# Interface substitutions in a minibinder against a Bacteroides flavodoxin-like protein

The target was a flavodoxin-like domain-containing protein from Bacteroides.

Target sequence: MRTKLLCLLLSVIGLCSCNSTSAQKHPQTSNATPRKSLVVFFSWGGNTRAVAEKISYLTGAEGFELKLAVPYTTDRDEIEEIAKREVRDKYKPELASLPQNIEQYDVIYIGSPCWFNTLATPVRTFLSTVDLSGKKIVPFMTHGGSRMGQSVQTIRRLATKANVTEGLAIRESNASNADNEILAWLKKHNLIK

Starting binder sequence: MTLAEIKEKMREYRDEFYDKNGDEYGVYTAEQAKEFVEEAKKIAGDKYDELLKIAYEEYAVEDEDEDEEDGRLKNLFMRFKAFIV

The predicted pose of the binder on its target:
């Protein structure tokens, strides 16, 4: 038993050293290793989804669309009244799911339509539920004229230990045609090369 | 002018205000907020008190931590932005 234990320790030490040497051959082939990034967004009318998809395409980020446990109405007048009430009340609607393994991402893009000068409430639920400590948070909004509104302040308040950048505001009427604007903004902030 | 017409003129002014001042962080100085509020007052004319009542009744600001005039101006500015969406 003592001889087996000593052999096992020596074998483990020797194998760990060899394995560490083998592992060293792969990790640092380039100082420009791409960041692992995620686009988390909510979209009611599709405009925020269109912008999120362009960001994913341009950056290589994975996408995660926030879905409610109980879907919203598709009626535009009804959603306006729901959004007004939920924003006023700082309501946190239940999400159907959350992104898994959030710890693996260095950069989190957070996308929302602008609802009454701030984030849509499903995004409020996400920010209140998931630990984003130490993450770089990159906000983007689609809007009818409010631009960023209070969204950056709201994100900073809900994700107090995150590093929140200035945001990108895309007019909702231009969401499908915003490729050059998104690309220029991503380059300006060194989020792509 | 009706409140609907006032809102539409305030939307036009909002777009000019954003082009001049930007909004990348959604945070404005007290002087910028005052400029917006004063223009809203000019647009509303004799309906300004009615505009104020609606602004306070229909919108709650996320950040109401200012107790001085500057904080009150910033909060009123944010309420006006919400109402003219």
């Amino acid at each position: 038993m003592r001889t087996k234990l000593l052999c096992l320790l020596l074998s483990v030490i020797g194998l760990c050293s060899c394995n560490s040497t083998s592992a060293q051959k792969h990790p640092q082939t380039s100082n420009a290793t791409p960041r692992k990034s995620l686009v988390v967004f909510f979209s009611w009318g599709g405009n925020t989804r269109a912008v999120a998809e362009k960001i994913s395409y341009l950056t290589g980020a994975e996408g995660f669309e926030l879905k409610l446990a109980v879907p919203y109405t598709t009626d535009r007048d009804e959603i306006e009244e729901i959004a007004k009430r939920e924003v006023r009340d700082k309501y946190k609607p239940e999400l159907a799911s959350l992104p898994q393994n959030i710890e693996q991402y260095d950069v989190i893009y957070i996308g929302s339509p602008c609802w009454f000068n701030t984030l849509a409430t499903p995004v409020r639920t996400f920010l209140s539920t998931v630990d984003l400590s130490g993450k770089k948070i990159v906000p983007f909004m689609t809007h009818g004229g409010s631009r960023m509104g209070q969204s950056v302040q709201t994100i900073r308040r809900l994700a107090t230990k995150a590093n929140v950048t200035e945001g990108l505001a895309i007019r909702e009427s231009n969401a499908s045609n915003a490729d050059n604007e998104i690309l220029a903004w991503l380059k300006k902030h060194n989020l792509i090369k | 002018m009706t409140l609907a017409e006032i809102k539409e003129k305030m939307r036009e002014y909002r777009d000019e205000f954003y082009d001049k001042n930007g909004d990348e962080y959604g945070v404005y100085t007290a002087e910028q907020a005052k400029e917006f509020v004063e223009e809203a007052k000019k647009i509303a004319g004799d309906k300004y008190d009615e505009l104020l009542k609606i602004a306070y009744e229909e919108y709650a600001v996320e950040d109401e931590d200012e107790d001085e005039e500057d904080g009150r101006l910033k909060n009123l500015f944010m309420r006006f932005k919400a109402f003219i969406v």

All structures and binding effects described here were computed rather than measured.

## The binder's loops and flanking helices

The first variant carried alanine in place of the binder's loop residue Gly26. The starting design had no reliable placement on the target, so the contacts of all its residues were unknown. Modeling suggested that the substitution loosened binding. The variant could not be placed either, although the loop may have needed the backbone freedom of glycine.

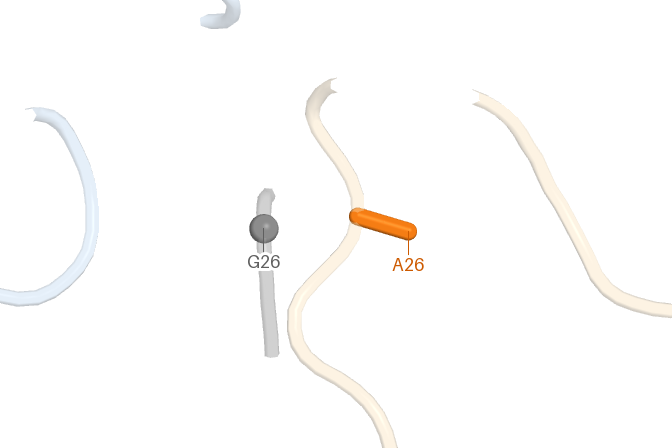
Alanine (orange) in place of Gly26 (gray), with the old binder overlaid on the new pose and no target residue (blue in other close-ups) near enough to draw. Dashes in these pictures mark polar contacts in a single prediction; some don't hold up in repeat predictions, and the text doesn't count them.

Proline in place of Asp23 and tryptophan in place of Glu24 together removed two negative charges from the same loop. This variant showed reduced predicted binding relative to the starting design. Its position remained uncertain, and the effect of a stiffer backbone could not be separated from that of a bulky ring.

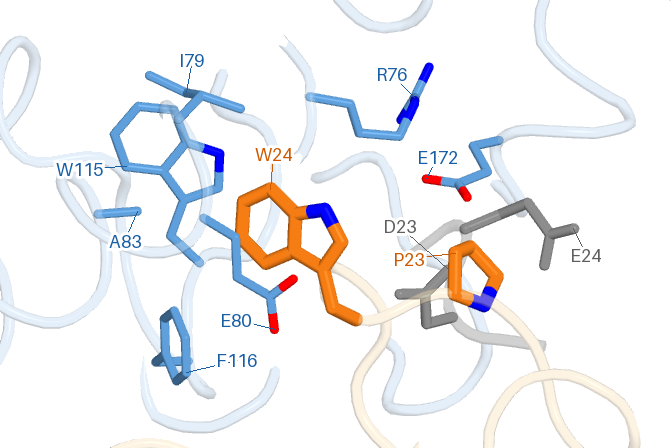
Proline and tryptophan in place of Asp23 and Glu24, with the old binder overlaid, near target residues including Ile79, Trp115 and Phe116.

Phenylalanine in place of Tyr59, in the loop after helix 3, was paired with leucine in place of Ala82, in helix 4. In the model, the pair appeared to leave the binder worse at binding. Both substitutions added hydrophobic character, but no dependable complex emerged to explain the loss.

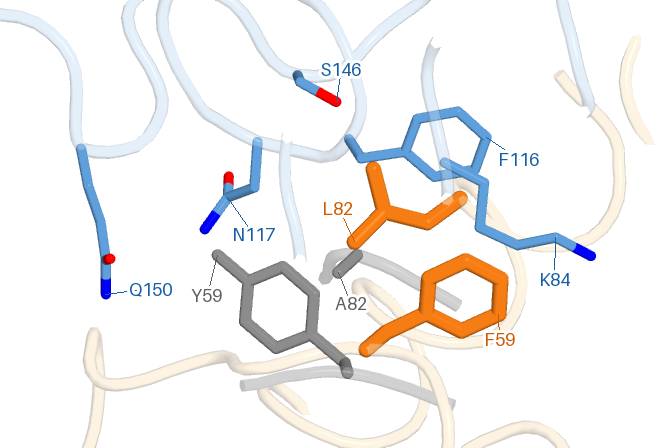
Phenylalanine and leucine in place of Tyr59 and Ala82, with target Lys84, Phe116, Asn117, Ser146 and Gln150.

Glycine in place of Asp23 removed a loop side chain altogether. Following this substitution, the binder was predicted to bind more weakly than the starting design. Its contacts were unresolved, leaving the cause open.

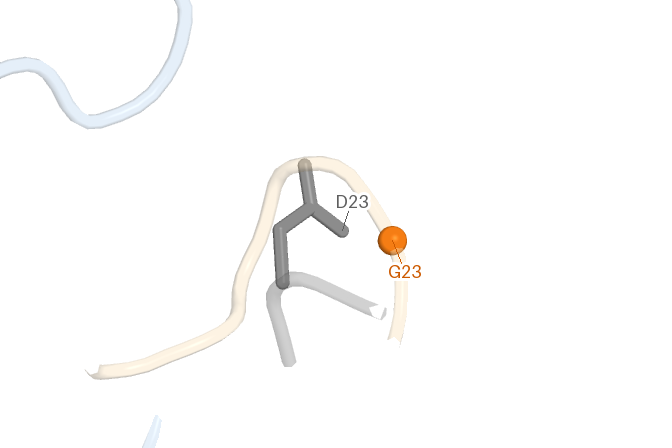
Glycine in place of Asp23, with the old binder overlaid and no target residue within drawing range.

Arginine in place of Asp15 reversed a charge on helix 1. As a variant of the starting design, it was a weaker binder in the prediction. Without a trustworthy pose, the loss could not be traced to any target charge.

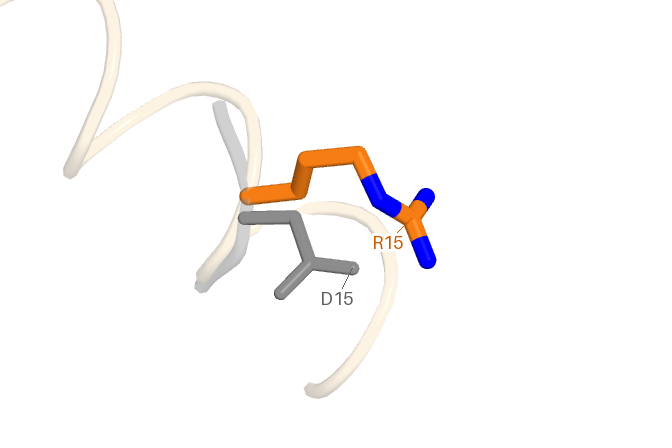
Arginine in place of Asp15, with the old binder overlaid and no target residue close enough to show.

Tyrosine in place of Glu62 exchanged an acidic loop residue for an aromatic one. Predicted recognition of the target was poorer than in the starting design. The carboxylate may have been useful, but neither complex was defined well enough to show how.

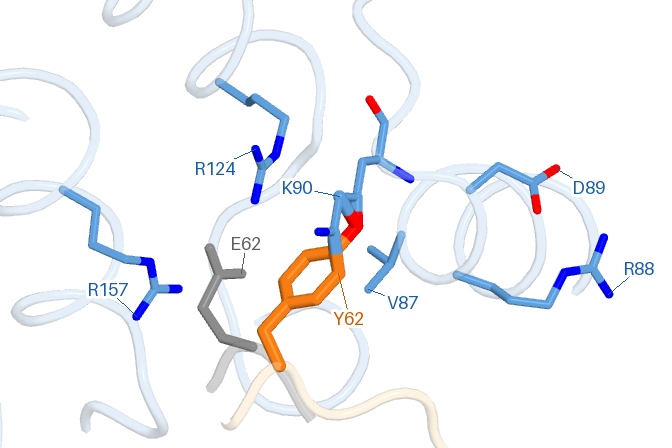
Tyrosine in place of Glu62, with the old binder overlaid, near target residues including Lys90, Arg124 and Arg157.

Valine in place of Tyr59 traded a ring for a short, branched side chain. The calculation suggested that this loosened binding, again without interpretable contacts. The starting design remained the current lead.

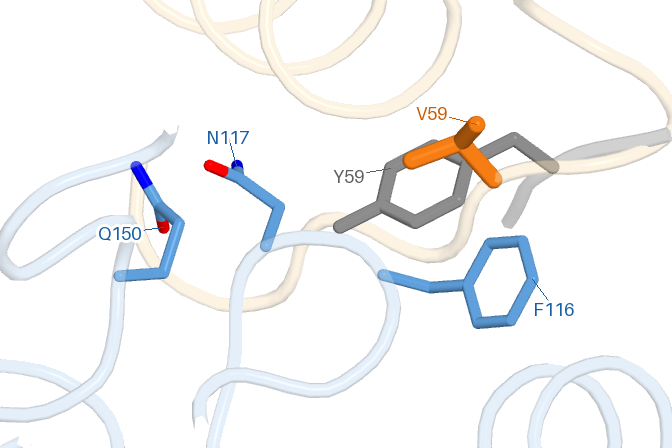
Valine in place of Tyr59, with target Phe116, Asn117 and Gln150.

## The C terminus and the loop after helix 3

Serine in place of Val85 put a small polar residue at the binder's C terminus, where the partners of valine were unknown. This variant showed greatly improved predicted binding and became the current lead. The binder now adopted a well-defined pose, in which Ser85 lay against target Phe116 and hydrogen-bonded to target Ser146 and to the backbone of Phe116 and Asn117. These target loops offered polar groups that probably suited a compact hydroxyl better than the methyl groups of valine.

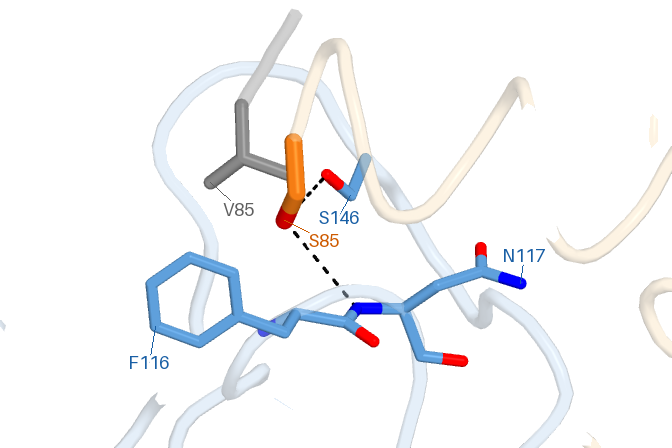
Serine in place of Val85, with target Phe116, Asn117 and Ser146.

With Ser85 retained, glutamate was introduced in place of Ala60, which had rested against target Arg88. In the model, this appeared to leave the binder far worse at binding, and the defined pose was lost. Although glutamate can pair with arginine, this position may have lacked the room or geometry for a salt bridge.

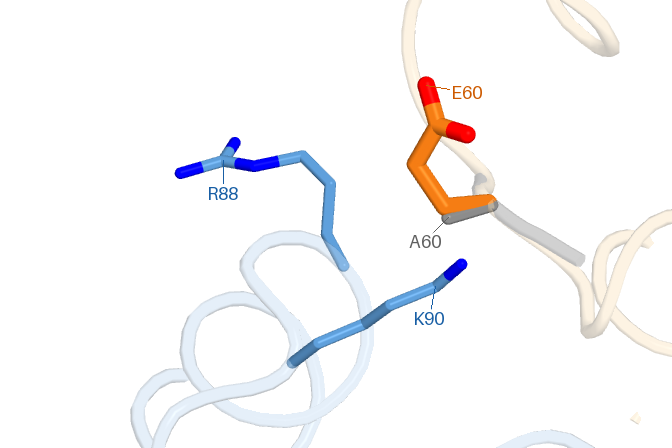
Glutamate in place of Ala60, with target Arg88 and Lys90.

The next variant had lysine in place of Val61, whose backbone had hydrogen-bonded to target Lys90. Following this substitution, the binder was expected to bind much more weakly than the current lead. It could no longer be placed reliably. Repulsion from target Lys90 and nearby arginines was one plausible cause.

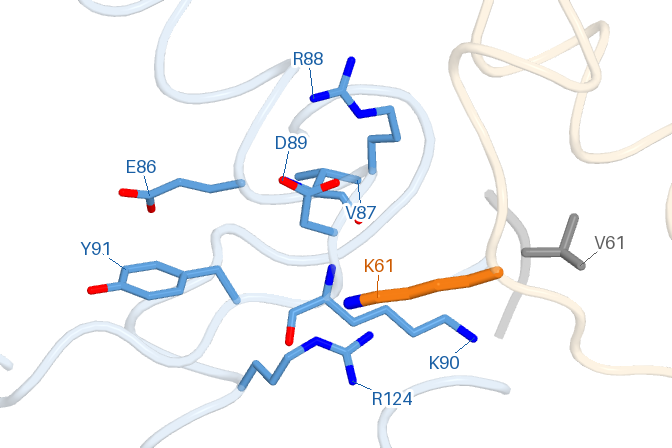
Lysine in place of Val61, overlaid on the earlier pose, near target residues including Arg88, Lys90 and Arg124.

Tryptophan in place of Ala60 enlarged the side chain touching target Arg88. As a variant of the current lead, it was a weaker predicted binder. Trp60 contacted both Val87 and Arg88 of the target. Elsewhere, binder Tyr18 gained contact with target Ser146, and binder Asp19 formed a salt bridge with target Arg147. However, binder Val61 lost its backbone hydrogen bond to target Lys90, and binder Glu24 approached the like-charged target Glu166. The ring may have shifted the binder at a net cost, and both substitutions at position 60 were consistent with a preference for a small residue.

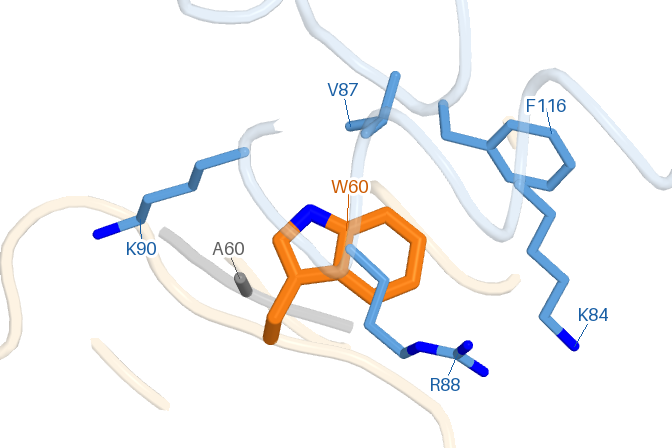
Tryptophan in place of Ala60, with target Lys84, Val87, Arg88, Lys90 and Phe116.

## Helix 4 and the acidic loop

Glutamine in place of Met78 altered a helix 4 residue that had lain against target Gln150. Predicted recognition of the target improved, and this variant, carrying Gln78 and Ser85, became the current lead. Gln78 kept the Gln150 contact and added hydrogen bonds to target Asn117 through its backbone and side chain. Binder Glu62 also came against target Gln150, to which its backbone hydrogen bond moved from target Lys90. An amide can both donate and accept hydrogen bonds, which probably matched this polar patch better than the thioether of methionine.

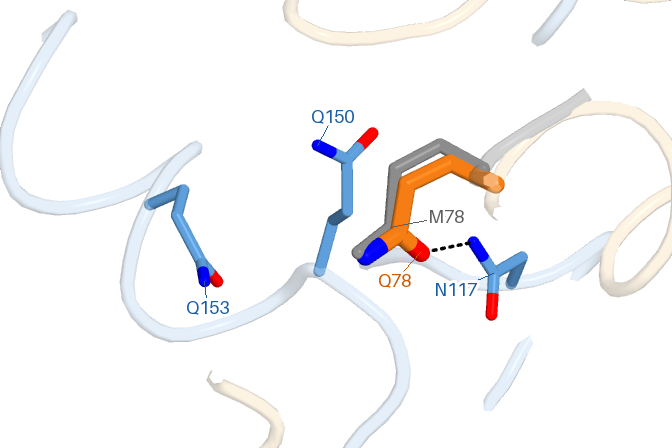
Glutamine in place of Met78, with target Asn117, Gln150 and Gln153.

Aspartate in place of Glu62 shortened the side chain while preserving its charge. On the target, Glu62 had formed salt bridges with Arg124 and Arg157, a hydrogen bond with Thr154 and a backbone hydrogen bond with Gln150, while lying along Gln150, Gln153 and Thr154. The modeled complex suggested that aspartate loosened binding. Asp62 kept the Arg124 salt bridge and the hydrogen bonds, and gained a salt bridge with target Lys90. However, it held Arg157 only by a backbone hydrogen bond and lost the packing against Gln150 and Gln153. The extra methylene of glutamate likely supplied reach and surface that charge alone could not replace.

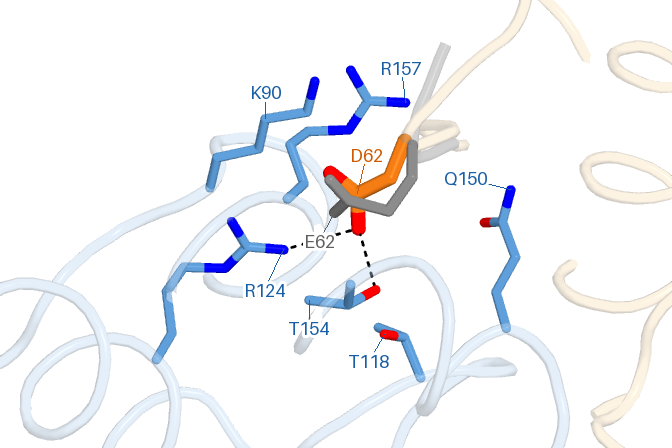
Aspartate in place of Glu62, with the old binder overlaid, near target residues including Lys90, Arg124, Thr154 and Arg157.

Tyrosine was then tested in place of Glu64, which had only grazed target Arg157. This variant showed sharply reduced predicted binding and no dependable pose. So light a contact did not explain the size of the loss, although Glu64 may have supported the loop's shape or its attraction to a basic surface.

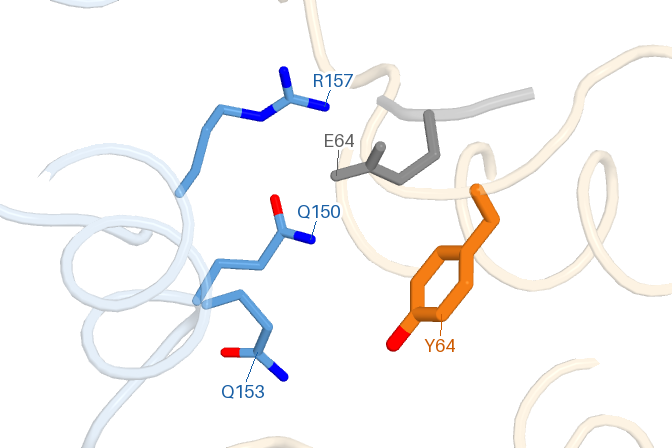
Tyrosine in place of Glu64, overlaid on the earlier pose, with target Gln150, Gln153 and Arg157.

Asparagine in place of Gln78 shortened the residue that had hydrogen-bonded to target Asn117 and touched target Gln150. In the model, the binder appeared about as good at binding as before, and Gln78 was kept. Asn78 made the same contacts, suggesting that the amide mattered more here than its exact reach.

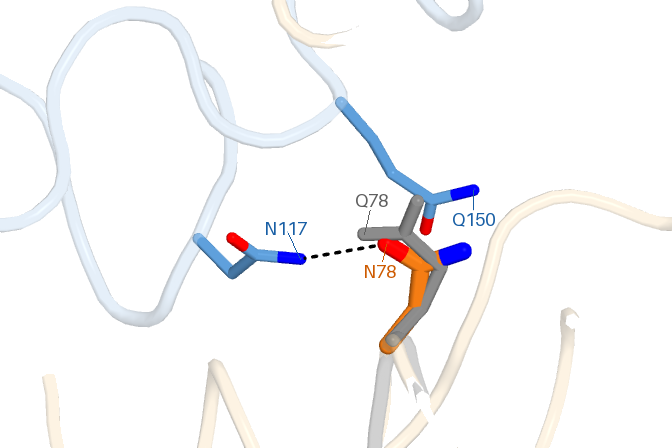
Asparagine in place of Gln78, with target Asn117 and Gln150.

## Helix 1, its adjoining loop and helix 4

Serine in place of Val27 changed a loop residue that had no persistent contact with the target. Following this substitution, the binder was predicted to bind about as strongly as before, and valine was retained. Ser27 likewise found no lasting partner, which probably accounted for the tolerance.

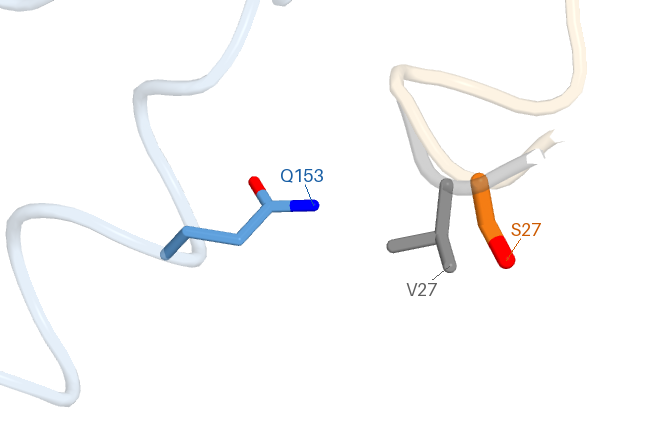
Serine in place of Val27, with target Gln153.

Serine in place of Asp19, in helix 1, was combined with threonine in place of Lys81, in helix 4. Asp19 had made marginal contact with target Arg147, and Lys81 had rested against target Asn117. As a variant of the current lead, this was a far weaker predicted binder, with no reliable placement. Removing a negative charge near Arg147 or putting a short, beta-branched residue in helix 4 could each have contributed, but neither substitution was tested alone.

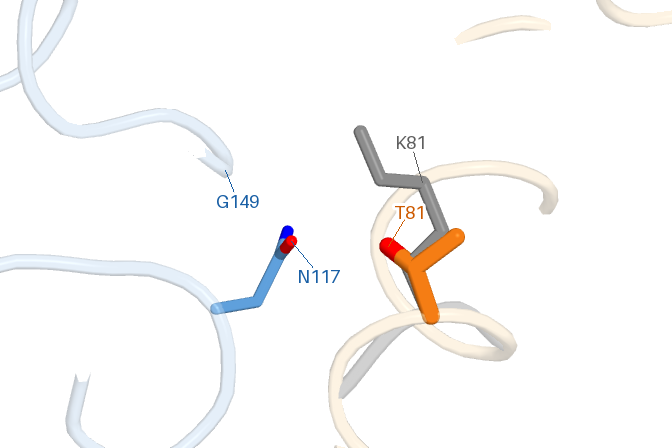
Threonine in place of Lys81, overlaid on the earlier pose, with target Asn117 and Gly149.

Serine in place of Tyr18 was paired with asparagine in place of Tyr25. Tyr18, in helix 1, had lain against target Arg147, and Tyr25, in the adjoining loop, against target Thr165 and Glu166. Predicted recognition of the target was improved over the current lead, and both substitutions were carried forward. Ser18 still touched Arg147 and added a backbone hydrogen bond to it, while Asn25 kept only the Glu166 contact. Smaller side chains may have let this region settle closer to the target, although the gain could not be assigned to either substitution.

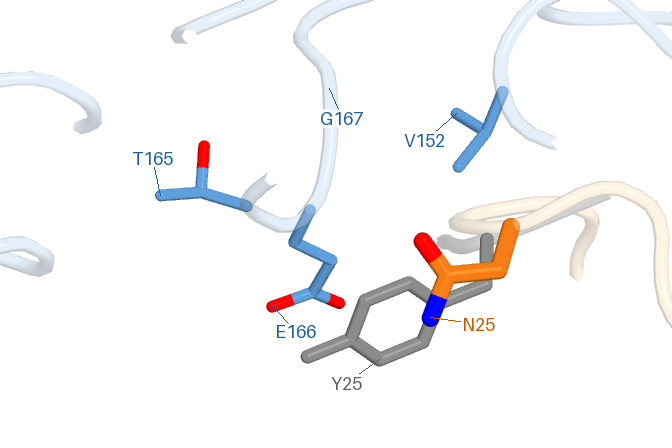
Asparagine in place of Tyr25, with target Val152, Thr165, Glu166 and Gly167.

## The complete interface

The best design overall carried Ser18, Asn25, Gln78 and Ser85. It was predicted to bind far better than the starting design, with a confidently modeled interface.

Final binder sequence: MTLAEIKEKMREYRDEFSDKNGDENGVYTAEQAKEFVEEAKKIAGDKYDELLKIAYEEYAVEDEDEDEEDGRLKNLFQRFKAFIS

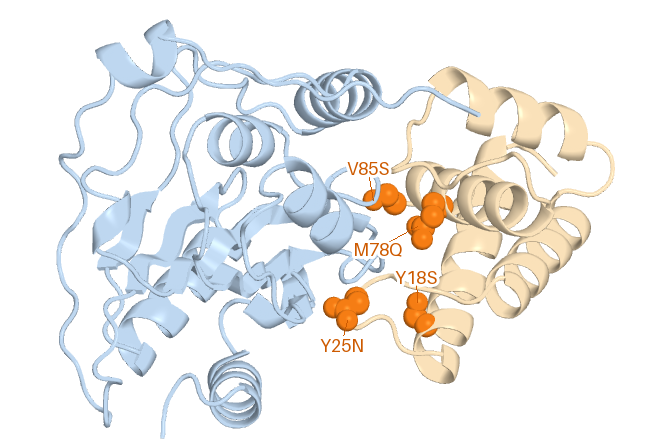
The final complex, with the target in pale blue, the binder in pale orange and side chains that differ from the start as orange spheres.

The predictions favored a largely polar binding surface. At the target's Phe116 and Asn117, they favored a small hydroxyl-bearing residue at binder position 85 and an amide of either length at position 78. At target Arg124 and Arg157, they favored glutamate at position 62, which offered both negative charge and reach. Beside target Arg88, alanine was the best residue tried at position 60. Smaller polar residues at positions 18 and 25 were preferred to tyrosines as a pair, while position 27 accepted either valine or serine.

Other binder residues supported the final model. Asp19, Glu24 and Glu58 formed salt bridges with target Arg147, Lys188 and Lys84, respectively, although Glu24 also lay near the like-charged target Glu166. Arg14 hydrogen-bonded to the backbone of target Gly145, and the backbones of Gly26 and Asp63 bonded to target Gln153 and Arg157. Tyr59 rested against target Lys84 and Phe116, and Lys81 against target Asn117.

In the binder, the predictions favored keeping Gly26 and Tyr59, along with the acidic residues at positions 15, 23 and 64. They argued against bulk or negative charge at position 60, lysine at 61, a shortened or aromatic side chain at 62, and the joint replacement of Asp19 and Lys81.